# Fitting a β-strand minibinder to a Nudix hydrolase surface

This site on a Nudix hydrolase domain-containing protein from Actinomycetes mixes carboxylates with tryptophans, valines and exposed backbone. A binder has to cover the nonpolar parts without leaving polar groups cut off from both water and a partner. All structures and outcomes here were computed, and no affinity was measured.

Target sequence: MPPEDARGFAGVVLVDRRGWILLQERDEHARVDPEVWGLSGGHLEPGETPDEGALRELEEETGVRLDHGQLREVGAFANDHRESYGTWDRMWVYAAACDLTDADIDCREGRQIVFVDPEVARGLPLTKGAEAIVPAFLRSDVYASMAP

Starting binder, 65 residues: MPNLRRASFTIEFRLGNDTYRLYITIRYDADTGDIDRISALVQITDDDTGRARQFYARIDFRREQ

In silico complex, binder last:
């Protein structure tokens, strides 16, 4: 269904030494879906591969730089963006284990970016995409390989 | 049609041997000043061990009551 030139999204889920996952309170939607938490990530640029886009967005949003070798592929998820963009979008999700803490994250104004206990994350108000992605990731072998 | 806006901020303080860090978001009507929702992601760290625990709390305010 999504055409090859449809908008793609990519993001990285950081997992800290406690097994907590990095989430951010997104600020893009007051009129439609205000005050939801989601993954770090964003639109791919023309010619950009999903892993390239995920790393770029992570650095832009948090100041964190990772190498490609630190990424593990979680999967690709379909997002219903028809109301916002007029099409279905696809989000490629990667994860990386890290030894960072909240103090290492460079949060932009008006946003909160926080490592969250998986037990708490399930109860947060999540974006539509994150509602699908977060539970799936927490059940995945990828997450199990990173959590203590 | 409410004109909702958010103010988000972090408060940090110690109580005994624990450090509290609160990630607070207040949602309010920018025209009236009425608060619509207050939420907090609360982190409590034991200063001796470095272990932390977390919880999320939210209060939604009714407009017409």
């Amino acid at each position: 269904m999504p055409p090859e030139d449809a908008r793609g999204f990519a993001g990285v889920v950081l997992v800290d030494r406690r097994g907590w996952i990095l989430l951010q309170e997104r600020d893009e939607h007051a009129r439609v879906d205000p005050e939801v938490w989601g993954l770090s990530g964003g639109h791919l640029e023309p010619g950009e591969t999903p892993d390239e886009g995920a790393l770029r967005e992570l650095e832009e949003e948090t100041g964190v730089r990772l190498d490609h070798g630190q990424l593990r592929e979680v999967g690709a998820f379909a997002n219903d963006h028809r109301e916002s963009y007029g099409t279905w979008d696809r989000m490629w999700v990667y994860a990386a284990a890290c030894d960072l803490t909240d103090a290492d994250i460079d949060c932009r104004e008006g946003r909160q970016i926080v490592f969250v206990d998986p037990e708490v994350a399930r109860g947060l108000p999540l974006t539509k995409g994150a509602e699908a992605i977060v539970p799936a990731f927490l059940r995945s072998d990828v997450y199990a390989s990173m959590a203590p | 049609m409410p004109n909702l806006r958010r103010a988000s901020f972090t408060i940090e303080f110690r109580l005994g041997n624990d450090t509290y860090r609160l990630y607070i978001t207040i949602r309010y009507d920018a025209d009236t000043g009425d608060i619509d929702r207050i939420s907090a992601l609360v982190q409590i760290t034991d200063d001796d061990t470095g272990r932390a625990r977390q919880f999320y709390a939210r209060i939604d305010f009714r407009r017409e009551q």

In the starting model, binder Arg6, Arg27 and Arg37 formed salt bridges with target Glu35, while binder Tyr23 and Leu41 lay against target Val114. The binder's fourth strand ran past target Trp20, Leu124 and Pro125. Each variant was made from, and compared with, the best design up to that point, called the parent sequence.

## 1. Q54I

Binder Gln54, on strand 4, lay against target Trp20 and hydrogen-bonded to the backbone of target Phe115 and Asp117. With Q54I, the binder's predicted hold on the target loosened sharply.

The variant could not be placed reliably. Isoleucine has no side-chain amide, so losing those hydrogen bonds was the likely cause.

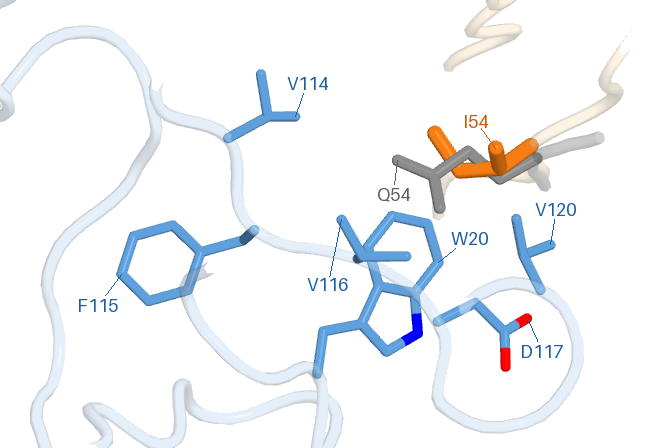
Q54I is overlaid on the parent's pose, with the old side chain gray, the new one orange, and target residues including Trp20, Phe115 and Asp117 blue. Here and below, any dashes link polar atoms that lie close in one sampled model; the discussion ignores those that don't recur across predictions.

## 2. R58E

Binder Arg58, further along strand 4, had no consistent partner on the target. With R58E, the computed affinity fell.

The glutamate only grazed target Pro125, and binder Ile24 lost its backbone hydrogen bond to target Gln112. A carboxylate may suit the proline's nonpolar ring less well than arginine's longer chain does.

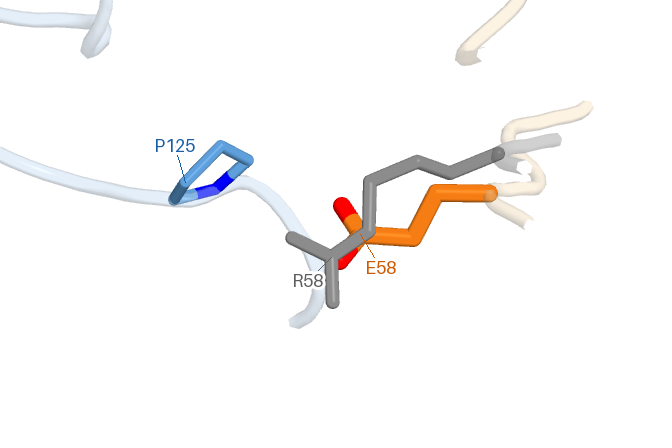
R58E is shown beside target Pro125.

## 3. R37Y+Q43R

Both swaps were on strand 3, where binder Arg37 paired with target Glu35 and binder Gln43 rested on target Trp20. The predicted effect of R37Y+Q43R on affinity was severely detrimental.

No dependable pose emerged. Tyrosine cannot form the salt bridge, and arginine might have crowded the tryptophan, but the two effects could not be separated.

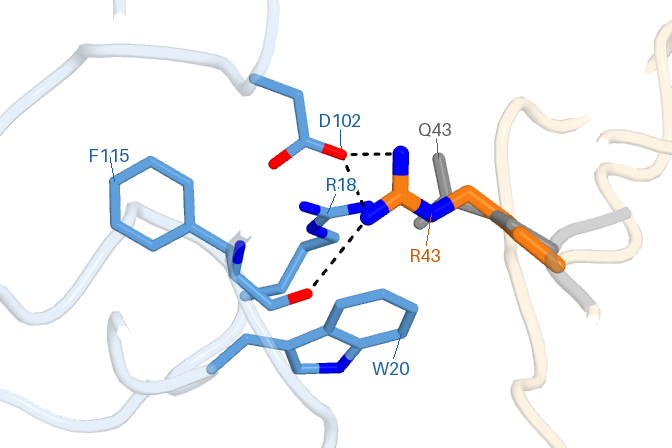
The Q43R swap is shown with target Arg18, Trp20, Asp102 and Phe115.

## 4. Y56V

Binder Tyr56, on strand 4, covered target Leu124 and Pro125. With Y56V, the modelled hold became far looser.

The binder's position was left uncertain. Valine is nonpolar and comfortable in a strand, but it was probably too short to reach the loop that the aromatic ring had covered.

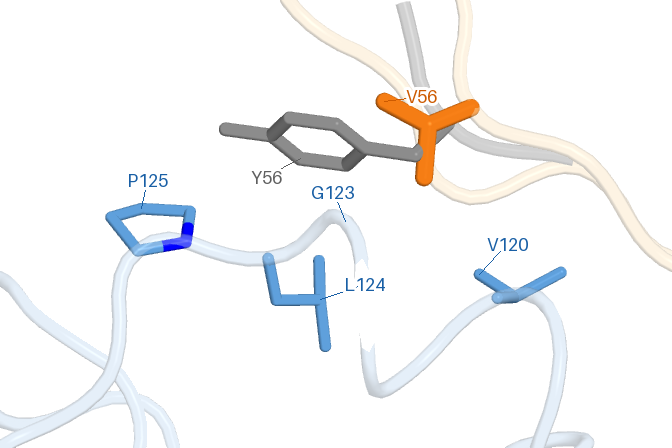
Y56V is shown near target Val120, Leu124 and Pro125.

## 5. R37E

This swap reversed the charge of binder Arg37, a salt-bridge partner of target Glu35. With R37E, the predicted affinity dropped.

The new glutamate found no lasting contact. Binder Ser8 and Ile24 also lost interactions with target Gln112, and binder Leu41 came off target Val114. Repulsion between the carboxylates plausibly disturbed the neighbouring contacts.

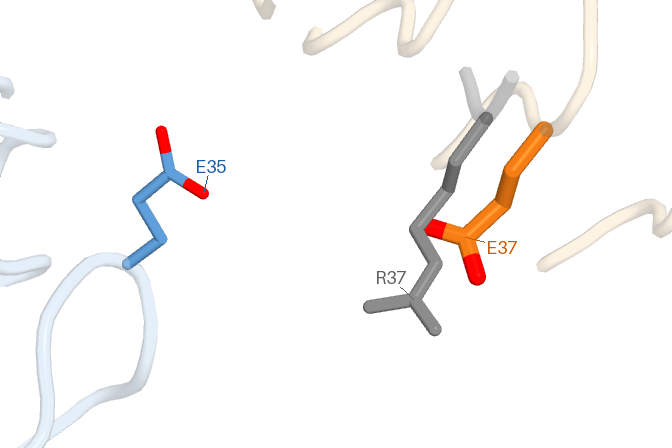
R37E is shown with target Glu35.

## 6. R62E

Binder Arg62 sat in a loop near the C terminus, without sustained contact with the target. The computed effect of R62E on affinity was beneficial, and this variant became the parent sequence.

Binder Glu62 did not engage the target either. Elsewhere, binder Leu4 and Arg27 settled against target Pro34 and binder Arg6 hydrogen-bonded to that proline's backbone, while binder Thr25 lost its hydrogen bond to target Gln112. The benefit appeared indirect, and the contacts did not reveal how it arose.

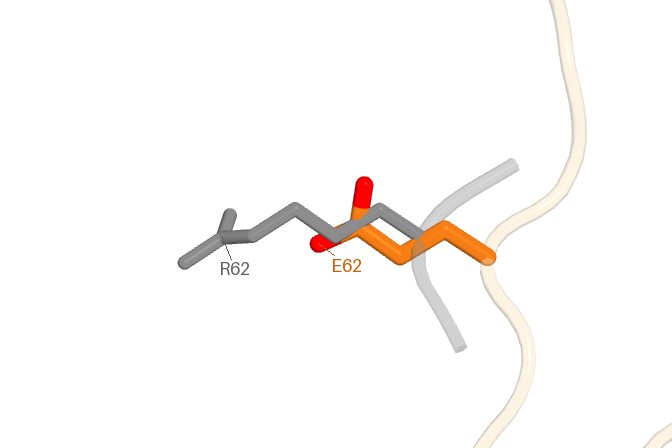
R62E is shown with no target residue near enough to draw.

## 7. Q43N

This swap shortened binder Gln43, which leaned on target Trp20, by a methylene. With Q43N, the predicted hold was essentially unchanged, and the parent sequence was kept.

Asparagine just brushed target Trp20 and Asp102. Other contacts were traded: binder Leu41 met target Trp37, for example, while binder Arg27 lost a salt bridge to target Asp33. The gains and losses may have roughly cancelled.

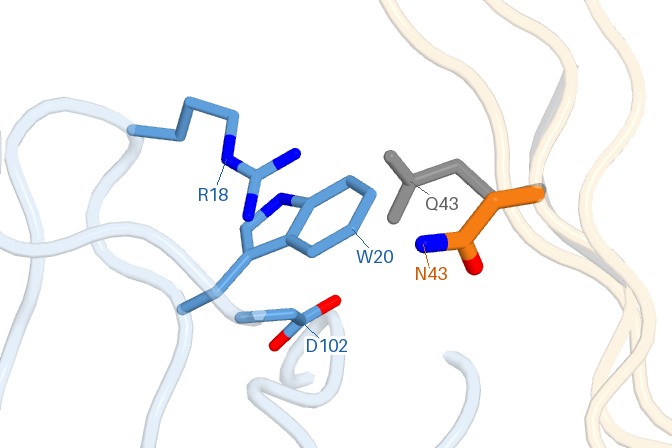
Q43N is shown with target Arg18, Trp20 and Asp102.

## 8. F55L

Binder Phe55, on strand 4, made only glancing contact with target Val120. With F55L, the modelled affinity fell steeply.

Leucine kept that faint contact, but binder Arg6 lost its hydrogen bond to target Pro34, and binder Ser8 and Ile24 lost interactions with target Gln112. Side chains alternate faces along a strand, so the ring probably pointed away from its interface neighbours and supported the binder's own fold.

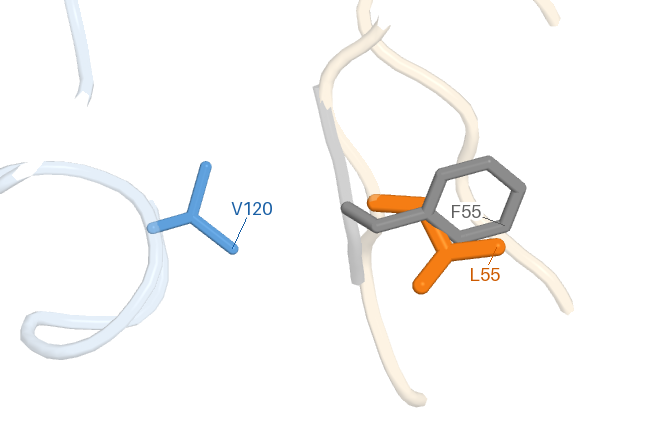
F55L is shown near target Val120.

## 9. F9D

Binder Phe9, on strand 1, only skimmed target Gln112. The expected effect of F9D on affinity was strongly detrimental.

Aspartate made no persistent contact. Binder Arg6 gained a backbone hydrogen bond to target Arg111, but binder Leu4, Ser8 and Ile24 all lost interactions. Aspartate is a poor strand former and costly to bury, so the damage may have begun within the binder's sheet.

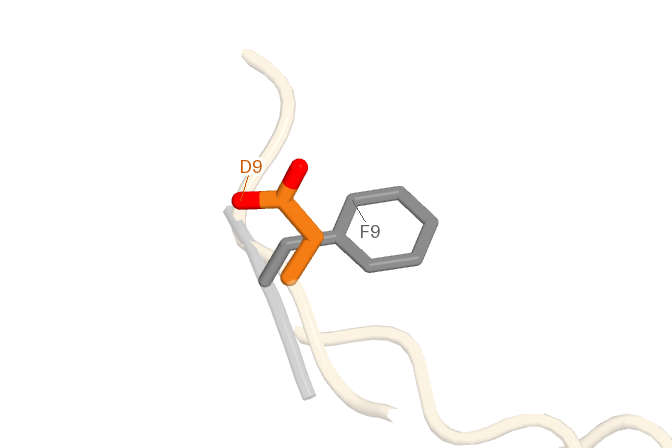
F9D is shown with no target residue within drawing range.

## 10. Q43Y

Here an aromatic ring replaced binder Gln43, which lay against target Trp20. With Q43Y, the predicted hold tightened, and the swap joined R62E in the parent sequence.

Tyrosine kept the tryptophan contact and hydrogen-bonded to target Asp102. The pose shifted: binder Arg21 paired with target Asp102, and binder Arg6 left target Pro34 to lie against target Glu28 and bridge to target Glu35. A ring tipped with a hydroxyl suits a tryptophan beside a carboxylate, although the repositioning may have mattered as much.

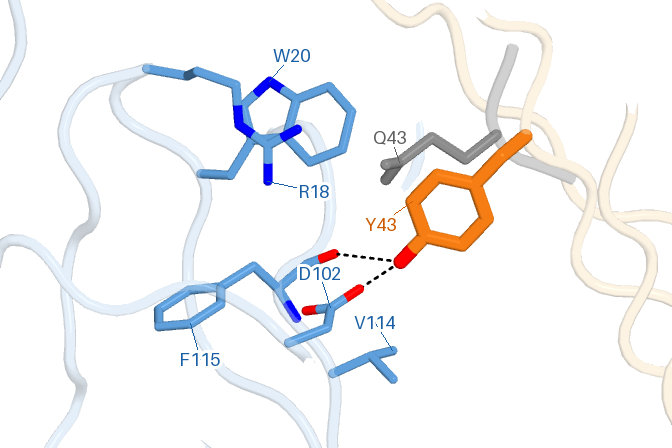
Q43Y is shown among target residues including Trp20, Asp102 and Val114.

## 11. F55L

Leucine was tried again in the updated parent sequence, where binder Phe55 still scarcely reached target Val120. With F55L, the computed affinity plunged.

This time the complex had no trustworthy arrangement. A similar result in two backgrounds strengthened the inference that the ring had a structural job that leucine could not fill.

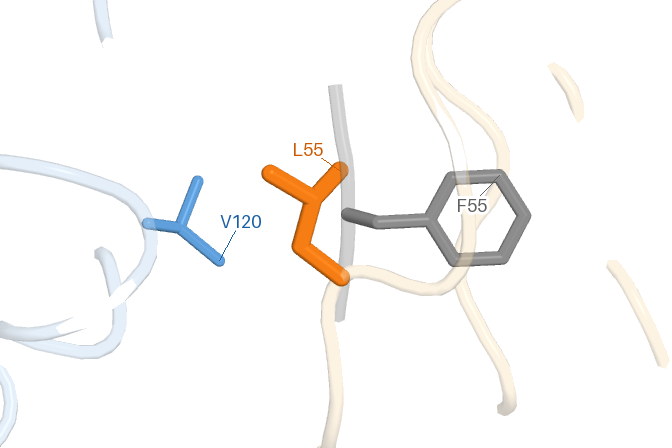
F55L is overlaid on the parent's pose beside target Val120.

## 12. L41S+Q54L

Binder Leu41, on strand 3, lightly touched target Trp37, Gln112 and Val114. Binder Gln54 nestled among target Trp20, Val116 and Val120, still bonded to the backbone of target Phe115 and Asp117. The predicted effect of L41S+Q54L on affinity was heavily detrimental.

No convincing pose was found. The pair removed both nonpolar bulk and a hydrogen-bonding amide, and either loss might have been enough.

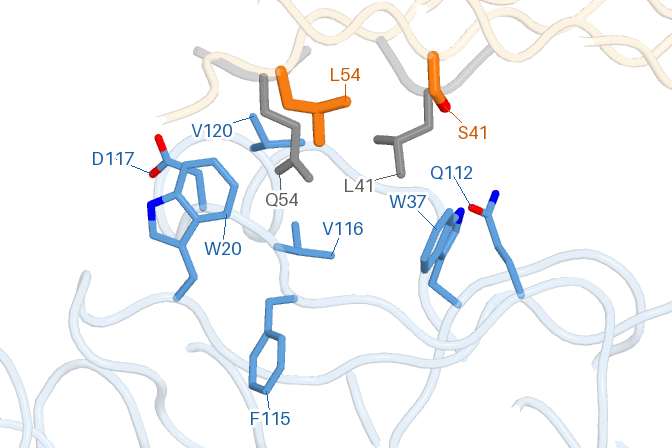
L41S+Q54L is overlaid on the parent's pose with target residues including Trp20, Trp37, Phe115 and Asp117.

## 13. L41Q

Binder Leu41, at the fringe of target Trp37, Gln112 and Val114, was now changed alone. With L41Q, the modelled hold loosened drastically.

The binder could not be positioned with confidence. Despite the leucine's light contacts, this spot seemed to need a nonpolar side chain, perhaps because an amide there would shed water without finding a partner.

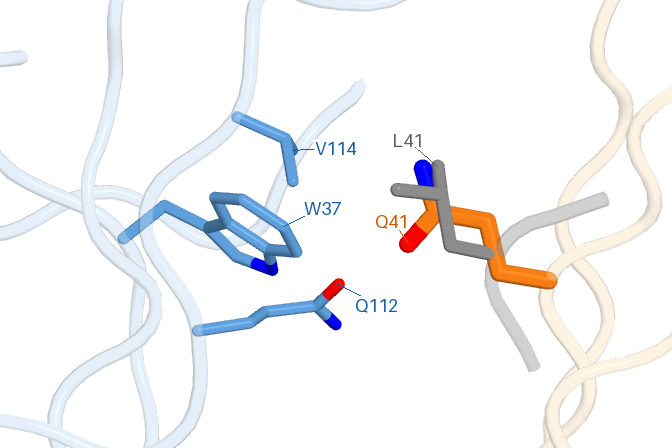
L41Q is overlaid on the parent's pose with target Trp37, Gln112 and Val114.

## 14. Y23F+Y43N

Binder Tyr23, on strand 2, lay against target Arg111 and Gln112 and hydrogen-bonded to that arginine's backbone. Binder Tyr43 engaged target Trp20 and Asp102. With Y23F+Y43N, the predicted affinity rose, and both swaps entered the parent sequence.

Phenylalanine kept the packing without the hydrogen bond, while asparagine only grazed its predecessor's partners. Binder Ala52 settled onto target Trp20, and binder Arg21 lost its salt bridge to target Asp102. Dropping a partly buried hydroxyl may have helped, as may making room near the tryptophan. Neither swap was tested alone in this background, so the credit belonged to the pair.

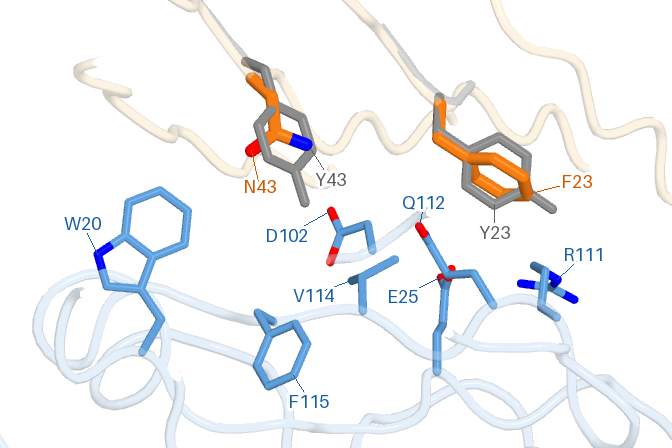
Y23F+Y43N is shown with target residues including Trp20, Asp102, Arg111 and Gln112.

## 15. Y56L

Binder Tyr56 by now contacted target Trp37 as well as Leu124 and Pro125. The computed effect of Y56L on affinity was detrimental.

Leucine retained only a marginal contact with target Leu124, and binder Arg58 lost the packing it had acquired against target Pro125. Together with the valine result, this suggested that the patch needed a ring's reach and breadth, beyond simple hydrophobicity.

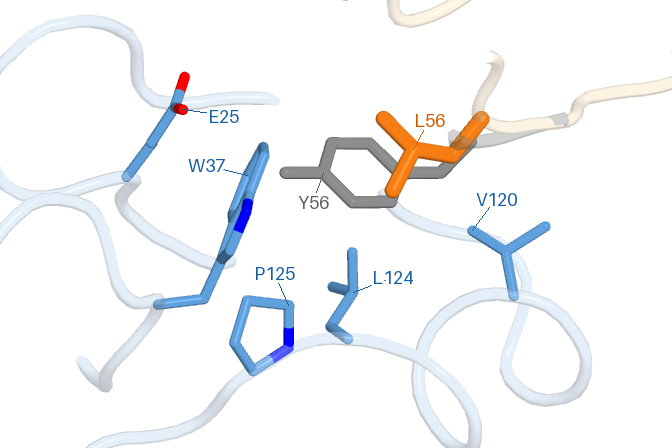
Y56L is shown with target residues including Trp37, Leu124 and Pro125.

## 16. A52G

Binder Ala52, on strand 4, rested against target Trp20. With A52G, the predicted hold stayed about the same, and the parent sequence kept alanine.

Glycine hardly reached the tryptophan, which suggested that the methyl group's contact had contributed little.

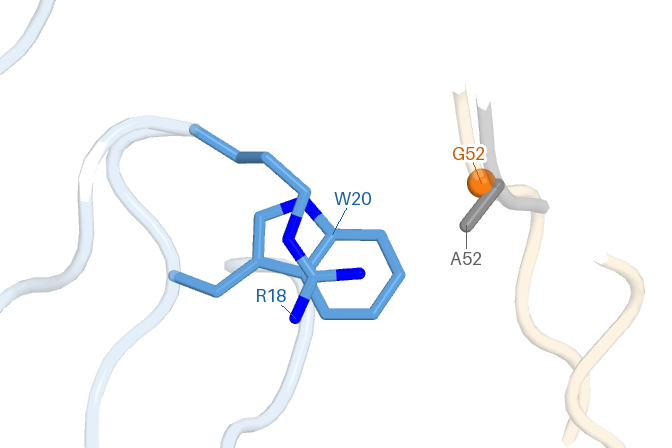
A52G is shown beside target Arg18 and Trp20.

## 17. R27K

Binder Arg27, on strand 2, formed a salt bridge with target Glu35. With R27K, the modelled affinity stayed roughly where it was, and the swap was not carried forward.

Lysine preserved the bridge. Binder Arg37 also regained its pairing with target Glu35, while binder Arg58 slipped off target Pro125. Either positive side chain apparently served at this position.

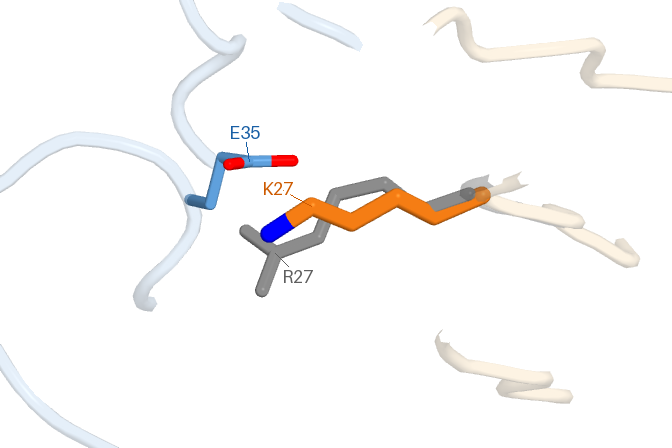
R27K is shown with target Glu35.

## 18. F23E

Binder Phe23 lay across target Arg111 and Gln112. The expected effect of F23E on affinity was detrimental.

Glutamate stayed against the glutamine but lost the packing with the arginine and formed no salt bridge to it. That target arginine seemed more useful here as a surface for a ring than as a charge partner.

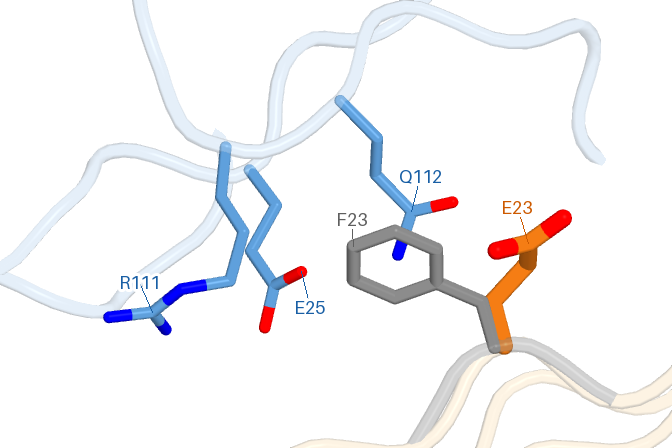
F23E is shown with target Glu25, Arg111 and Gln112.

## 19. F55P

Proline replaced binder Phe55, whose contact with target Val120 remained minimal. With F55P, the predicted hold loosened greatly.

No reliable complex was obtained. Besides removing the aromatic ring, proline eliminates a backbone NH and restricts backbone geometry, so it probably distorted the strand carrying binder Gln54 and Tyr56.

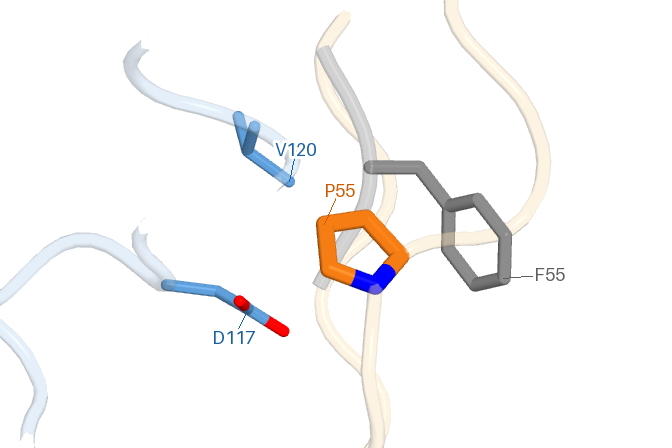
F55P is overlaid on the parent's pose near target Asp117 and Val120.

## What this target wants from a binder

The best design was variant 14, which differed from the start by Y23F+Q43N+R62E. It was predicted to bind far better than the starting binder, with a confidently modelled interface.

Final sequence: MPNLRRASFTIEFRLGNDTYRLFITIRYDADTGDIDRISALVNITDDDTGRARQFYARIDFEREQ

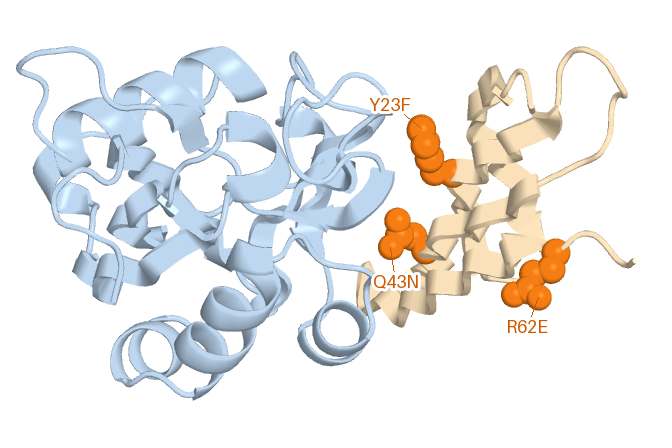
The final complex is shown with the target pale blue, the binder pale orange, and side chains that differ from the start as orange spheres.

The predictions favored an interface anchored on strand 4. Binder Gln54 offered an amide to the backbone of target Phe115 and Asp117, and binder Tyr56 spread a ring over target Trp37, Leu124 and Pro125. They also favored an aromatic residue at binder position 23 against target Arg111 and Gln112, and positive charge around target Glu35, supplied in the final model by binder Arg6 and Arg27, the latter replaceable by lysine.

Binder Phe9, Leu41 and Phe55 were worth keeping despite their sparse contacts, possibly because they supported the fold. Binder position 52 tolerated glycine, position 43 accommodated glutamine, asparagine or tyrosine, and glutamate was preferred to arginine at position 62 for no evident reason.

The predictions argued against aliphatic replacements at binder positions 54 and 56, acidic residues at 9, 23, 37 and 58, a polar residue at 41, and leucine or proline at 55.